Q: What surface does the binder cover on its target, elongation factor 1-beta from a Thermoplasmatota archaeon?

A: It lies across a strand near the target's C-terminus and a neighboring helix, where acidic side chains surround nonpolar ones. The structures and outcomes discussed here are a model's predictions, plausible but not verified by measurement.

Q: The target sequence is MSEVMMVYKVMPDGTESDLDHIKREIKKTVEKHGTFKGSSEEKVAFGLKAIVAKLVVPDEGGIVDKIEEELKGIEEVQSVSAEDVTLID

The starting minibinder is SPRPGDGLLELLRASPEYRPLFVRQLRRAARRGELDPRDADELARIVEAGVDWPALRRVLDSLEGENRRAVVYAGYIAQREARAAR

Folding the sequences together gives this model.
Amino acid sequence: MSEVMMVYKVMPDGTESDLDHIKREIKKTVEKHGTFKGSSEEKVAFGLKAIVAKLVVPDEGGIVDKIEEELKGIEEVQSVSAEDVTLID
Amino acid sequence: SPRPGDGLLELLRASPEYRPLFVRQLRRAARRGELDPRDADELARIVEAGVDWPALRRVLDSLEGENRRAVVYAGYIAQREARAAR
Repeated sequence: MSEVMMVYKVMPDGTESDLDHIKREIKKTVEKHGTFKGSSEEKVAFGLKAIVAKLVVPDEGGIVDKIEEELKGIEEVQSVSAEDVTLID
Repeated sequence: SPRPGDGLLELLRASPEYRPLFVRQLRRAARRGELDPRDADELARIVEAGVDWPALRRVLDSLEGENRRAVVYAGYIAQREARAAR
């Protein structure tokens, strides 16, 4: 079965958002589908950080859209942006 | 720190067979209104020429919002099409 590597940038609602909680929710969401490879924080504005998450999941129909929508559903998440989607042989 | 489309750029540079598939998906995205036709045309010209990869990097870095998403997804769909043809 083919796998797909995805990198998502997750923007929290505001500077007061609990980034550690959002990271745990991202990991939990990804692990329903495959492997969470890790996350990091990236400064985007004064006091505001985005979470960059890397994951590898089976490449099944609709999986990229499904994970995107599930990540958007996490509490205190303002937006989710796919930064990279690459098939792994 | 990862840059937008790192995997896509490496794929297109290293694997010429993906270039026409990606260009086709860019044009489809533009026809559906998902990607600015100017960005689609600029990306297509750079990719079809297959030489100025720094120019591709700069265009990928400049994309925002739905345009960026459309380009990343075009690359993904092109990869799926190439896999299915094998």

How do they meet?

A: The binder's N-terminal segment hydrogen-bonds to target Glu83 and Asp84. Its fifth helix spans the target's strand from Glu83 to Leu87 and reaches Asp59, Val64, Asp65 and Glu68. Each round makes binder substitutions in the reference, the best design so far.

Q: What does the first round, Y73L, do?

A: It is favored by the calculation and becomes the reference. Leucine rests against target Val64 as tyrosine does, and binder Arg68 now packs against target Glu83. A smaller, purely nonpolar side chain may fit better beside the valine.

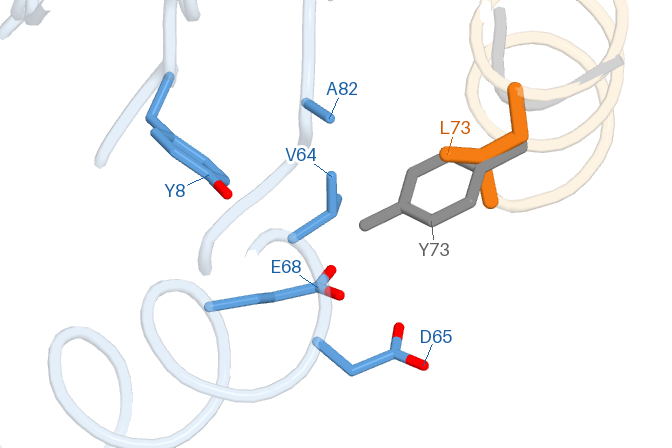
Y73L near target Val64, Asp65 and Glu68, with the old side chain gray, the new one orange and target residues blue. These views use one predicted model apiece and draw its polar contacts as dashes; a bond that most other predictions lack is treated as absent in the text.

Q: What about R3W with R69L?

A: The pair scores far below the reference, and the model cannot place the binder reliably. Binder Arg3 has no lasting contact, but Arg69 forms salt bridges with target Asp65 and Glu68. Leucine cannot, which is the likelier cause.

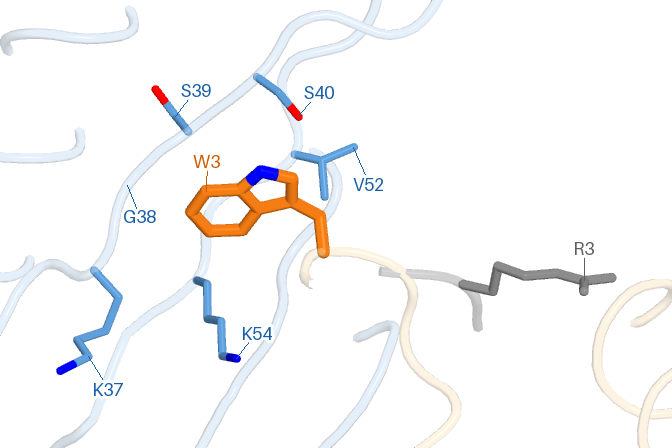
R3W, overlaid on the earlier pose, near target Ser40, Val52 and Lys54.

Q: And L8W?

A: It scores level with the reference, which stays. Leucine only grazes target Asp84 and Thr86, whereas tryptophan makes backbone hydrogen bonds to both and leans on Asp84. However, binder Gly5 loses its hydrogen bond to target Glu83, and Pro2 leaves target Val52, so gains and losses may cancel.

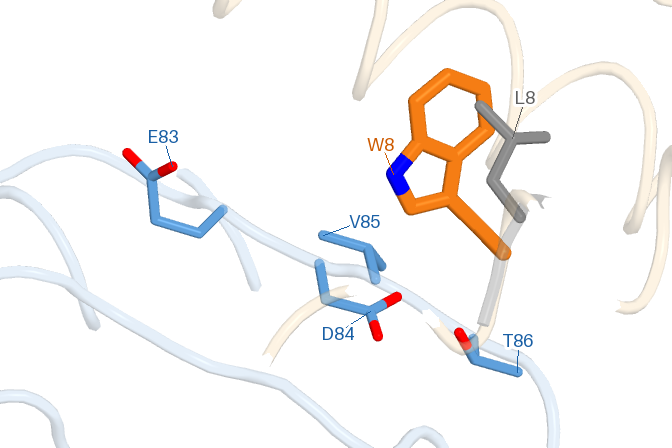
L8W beside target Asp84, Val85 and Thr86.

Q: How do G5F and A30R fare together?

A: They are disfavored. Binder Gly5 pairs its backbone with that of target Glu83; phenylalanine merely brushes Asp84, and binder Asp6 and Gly7 lose their bonds to that residue. Position 30 stays off the interface, so the phenylalanine is the main suspect.

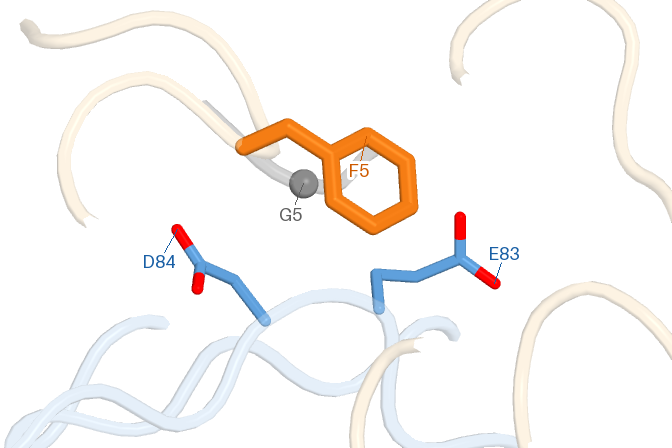
G5F beside target Glu83 and Asp84.

Q: What happens with P2F and R69L?

A: The calculation strongly disfavors them, and no dependable pose emerges. Binder Pro2 normally sits against target Val7 and Val52, where a larger ring might not fit. Arg69's salt bridges are also removed again, so either substitution could be responsible.

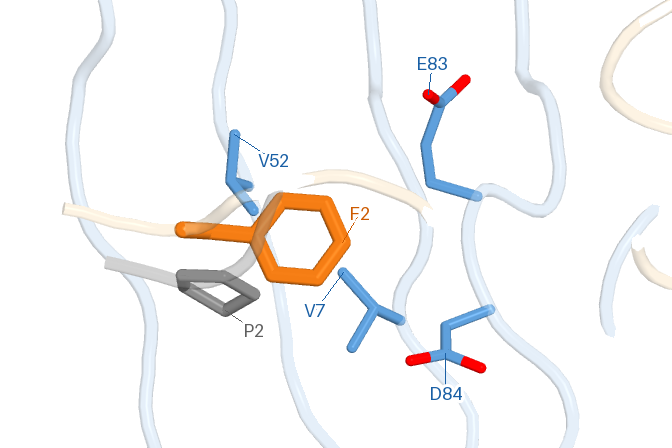
P2F near target Val7 and Val52.

Q: Next come R3H, G7L, V72R and Q79T.

A: This set falls far below the reference. Position 3 remains out of contact, and Leu7 trades glycine's backbone bond to target Asp84 for packing on Thr86. Arg72 touches only Asp84, where valine spans target Glu83 to Val85. Thr79 still meets target Leu87 but lacks glutamine's hydrogen bond to its backbone. These losses along the strand probably add up.

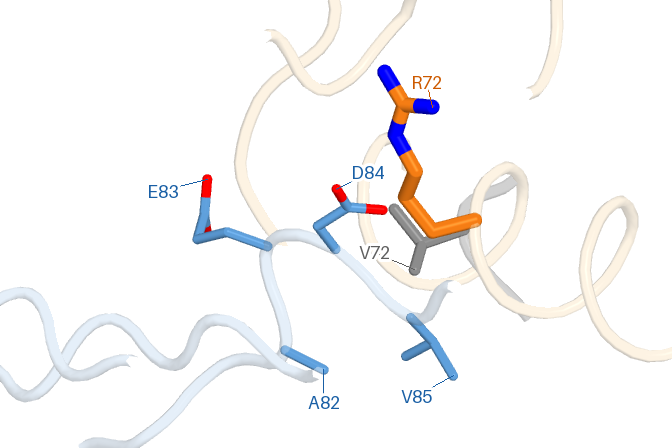
V72R beside target Glu83, Asp84 and Val85.

Q: What of P16E, E42A, V51R and I77Y?

A: Together they score above the reference and replace it. None holds a steady target contact, before or after. Elsewhere, binder Gly5 switches its hydrogen bond from target Glu83 to Asp84, Arg68 gains one to Glu83's backbone, and Pro2 and Asp6 each lose a contact. These shifts do not clearly explain the gain, and no single substitution can be credited.

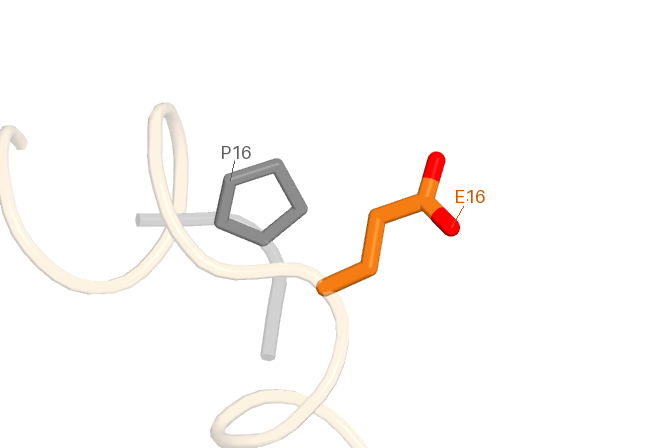
P16E, with no target residue near enough to be drawn.

Q: And R68V with R80V?

A: The calculation favors the pair, giving a new reference. Val68 keeps the packing on target Glu83 without arginine's salt bridge and hydrogen bond. Val80 gives up a salt bridge to target Asp59 and only skims Leu87. Meanwhile, binder Pro2 settles onto target Val7 and Val52, and Gly5 regains its backbone pairing with Glu83. Better seating of the N-terminal loop may outweigh the lost charge pairs.

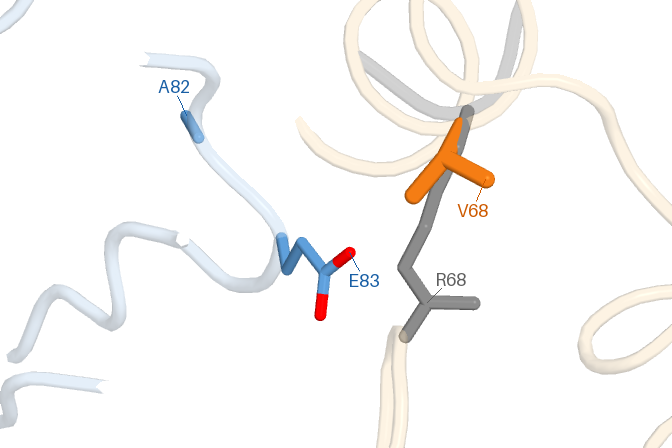
R68V beside target Ala82 and Glu83.

Q: How does a round of P4V, Q79R, V80E and R83G turn out?

A: It scores far below the reference, with the binder's placement uncertain. The substitutions remove Pro4 from against target Glu83, Gln79 from target Leu87, and Arg83 from target Ser2 and Asp59. Glu80 also brings negative charge near Asp59. Any of these could contribute.

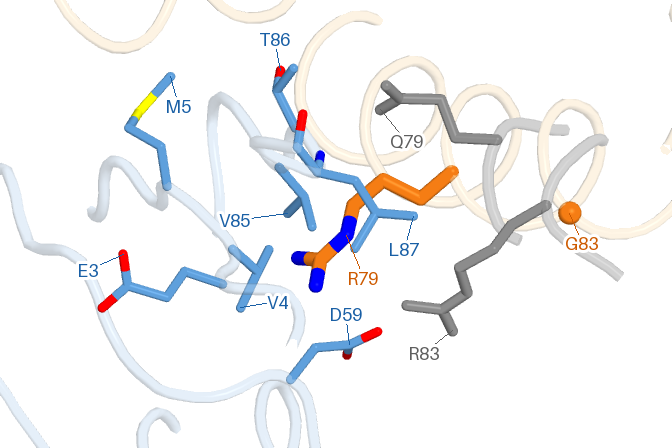
Q79R and R83G, overlaid on the earlier pose, near target Val4, Asp59 and Leu87.

Q: What about R69H and Q79M?

A: They are heavily disfavored and yield no trustworthy pose. Histidine is shorter than arginine and mostly neutral, a poor partner for target Asp65 and Glu68. Methionine cannot donate glutamine's hydrogen bond to the backbone of target Leu87.

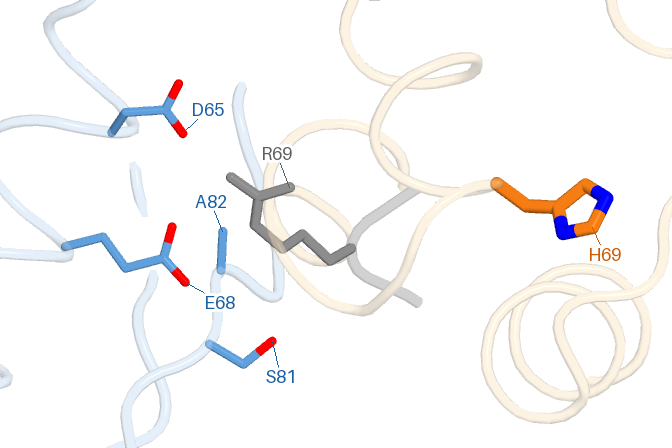
R69H, overlaid on the earlier pose, near target Asp65 and Glu68.

Q: And G5F, this time with A14E?

A: The result is far below the reference. Phe5 keeps the backbone pairing with target Glu83, and position 14 stays off the interface. Despite gains elsewhere, binder Asp6, Val68 and Tyr76 lose contacts with target Asp84, Glu83 and Val4, respectively. Both G5F variants suggest that bulk here unsettles nearby contacts, though neither isolates it.

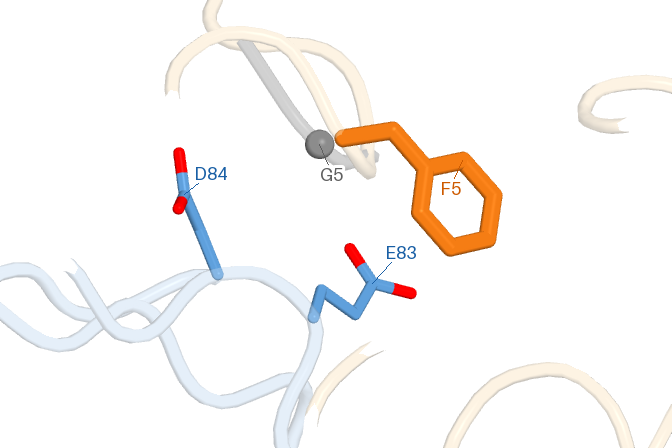
G5F next to target Glu83 and Asp84.

Q: What follows from G7E, V68I, V72D and L73M?

A: The calculation disfavors them by a wide margin and finds no convincing pose. Binder Gly7 bonds to target Asp84, and Val72 lies against Glu83 and Asp84, so acids at those positions would probably be repelled. The milder substitutions, facing target Glu83 and Val64, cannot be judged separately.

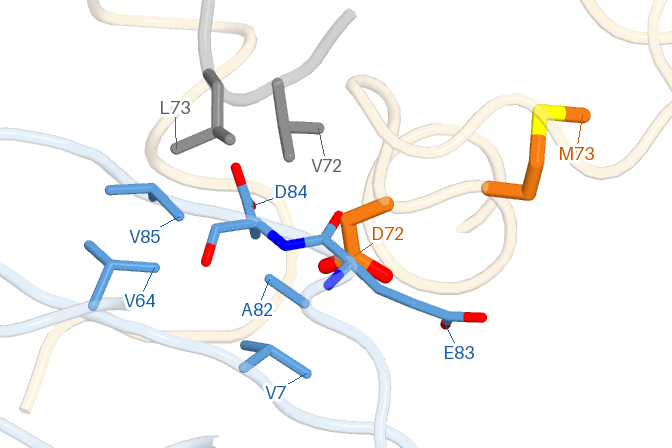
V72D and L73M, overlaid on the earlier pose, near target Val64, Glu83 and Asp84.

Q: How about L8N, V68K, L73I and Y76W?

A: These also score far below the reference, leaving the pose unresolved. Binder Tyr76 nestles among target Val4, Val85 and Leu87 and hydrogen-bonds to Asp59. Tryptophan is bulkier and lacks the hydroxyl, so it may fit poorly, although the substitutions facing target Asp84, Glu83 and Val64 could share the blame.

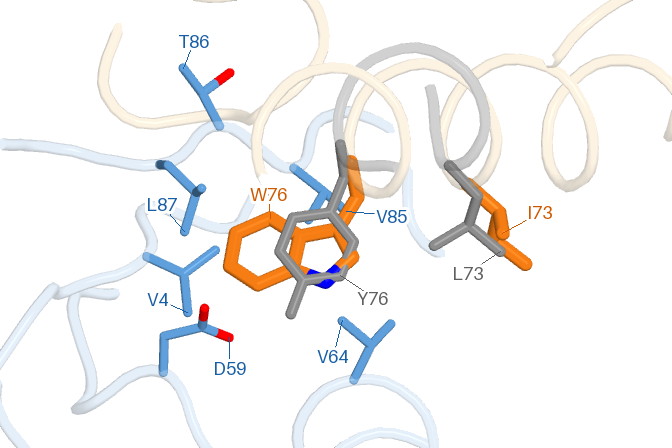
Y76W and L73I, overlaid on the earlier pose, near target Val4, Asp59, Val64 and Leu87.

Q: What do G7A and Q79A do?

A: They are strongly disfavored, and the binder has no well-defined position. Ala7 adds a methyl group where glycine's backbone approaches target Asp84, possibly crowding it. Ala79 lacks the side chain that packs against and bonds to target Leu87.

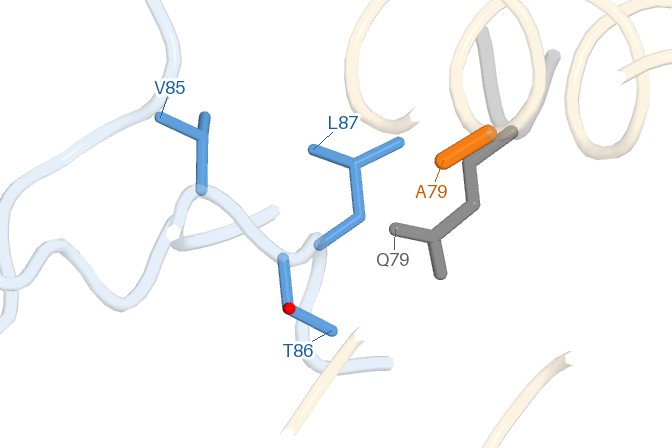
Q79A, overlaid on the earlier pose, near target Val85, Thr86 and Leu87.

Q: And D6R alone?

A: It lands far below the reference. Arginine keeps aspartate's backbone hydrogen bond to target Asp84, binder Pro2 loses target Val7, and some new contacts appear elsewhere. That hardly explains so large a drop. The charge reversal may be unwelcome near target Lys54.

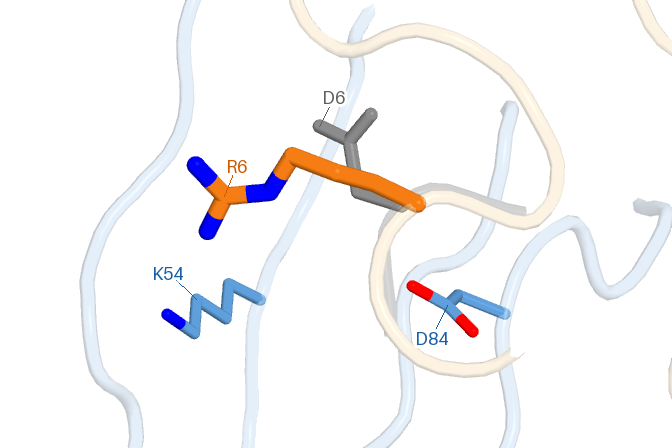
D6R near target Lys54 and Asp84.

Q: What if D6R is paired with R69I?

A: The calculation again disfavors the variant sharply, now without a credible pose. D6R is costly by itself, and isoleucine additionally removes the salt bridges to target Asp65 and Glu68, which may be why the placement becomes uncertain.

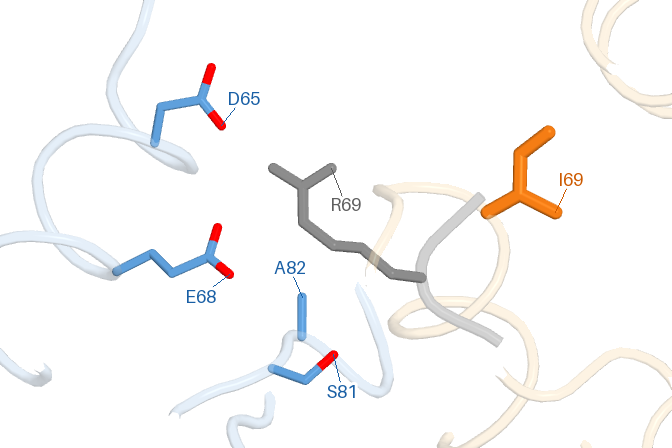
R69I, overlaid on the earlier pose, near target Asp65 and Glu68.

Q: How does Q79I fare?

A: It scores below the reference. Isoleucine packs against target Val4 and Leu87 but cannot make glutamine's hydrogen bond. The pose shifts: binder Leu8 engages target Asp84 and Val85, while Pro2 and Val68 lose their packing. Glutamine's bond to Leu87 probably helps hold the helix in register.

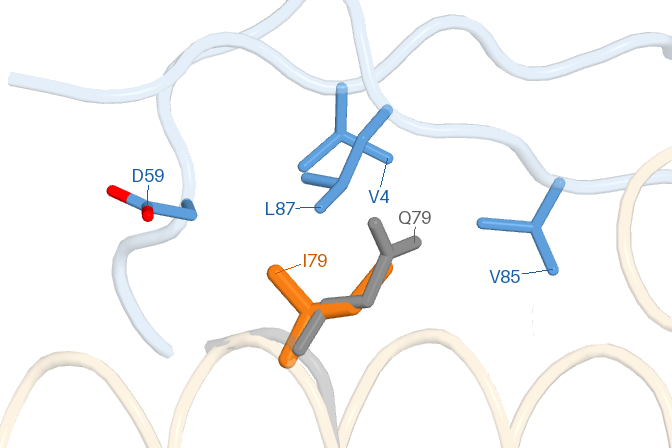
Q79I near target Val4 and Leu87, with the old binder overlaid on the new pose.

Q: And S1Q with P4Q?

A: They are disfavored. Gln1 grazes target Ser40, as serine does, and also Glu42, while Gln4 keeps proline's packing on target Glu83. The contacts offer little explanation; losing proline may loosen the loop.

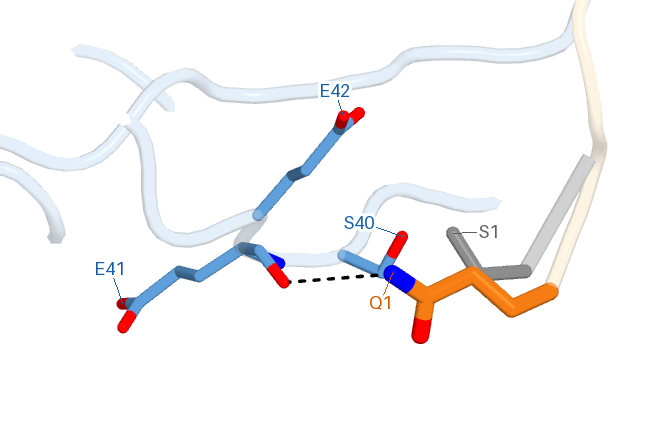
S1Q near target Ser40, Glu41 and Glu42.

Q: Which design is best overall?

A: The one carrying Y73L, P16E, E42A, V51R, I77Y, R68V and R80V. It scores far above the start, with a confidently predicted interface. Its sequence is SPRPGDGLLELLRASEEYRPLFVRQLRRAARRGELDPRDADALARIVEAGRDWPALRRVLDSLEGENVRAVVLAGYYAQVEARAAR

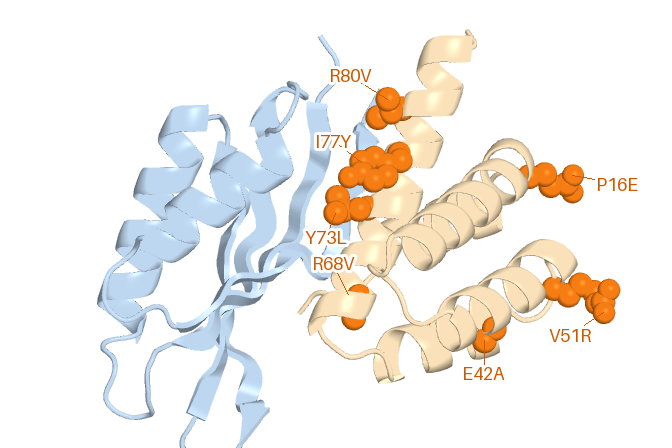
The final complex, with the target pale blue, the binder pale orange and side chains that differ from the start as orange spheres.

Q: What does this target want from a binder?

A: The predictions favor an N-terminal segment lying close against the target's strand. Binder Pro2 covers target Val7 and Val52, Pro4 meets Glu83, and the backbone of Gly5, Asp6 and Gly7 bonds to Glu83 and Asp84.

On the binder's helix, they favor compact nonpolar side chains: Val68 and Val72 against target Glu83, and Leu73 against Val64. Polar groups sit where they have partners: Arg69 with target Asp65 and Glu68, Gln79 with Leu87's backbone, and Arg83 with Ser2 and Asp59. Tyr76 supplies both a ring for the nonpolar patch and a hydroxyl for Asp59. Not every salt bridge is needed, as R68V with R80V suggests.

The clearest substitutions to avoid are D6R and Q79I, each disfavored alone. Combined rounds also argue against enlarging Gly5 or Gly7, putting charge at position 72, or replacing Arg69.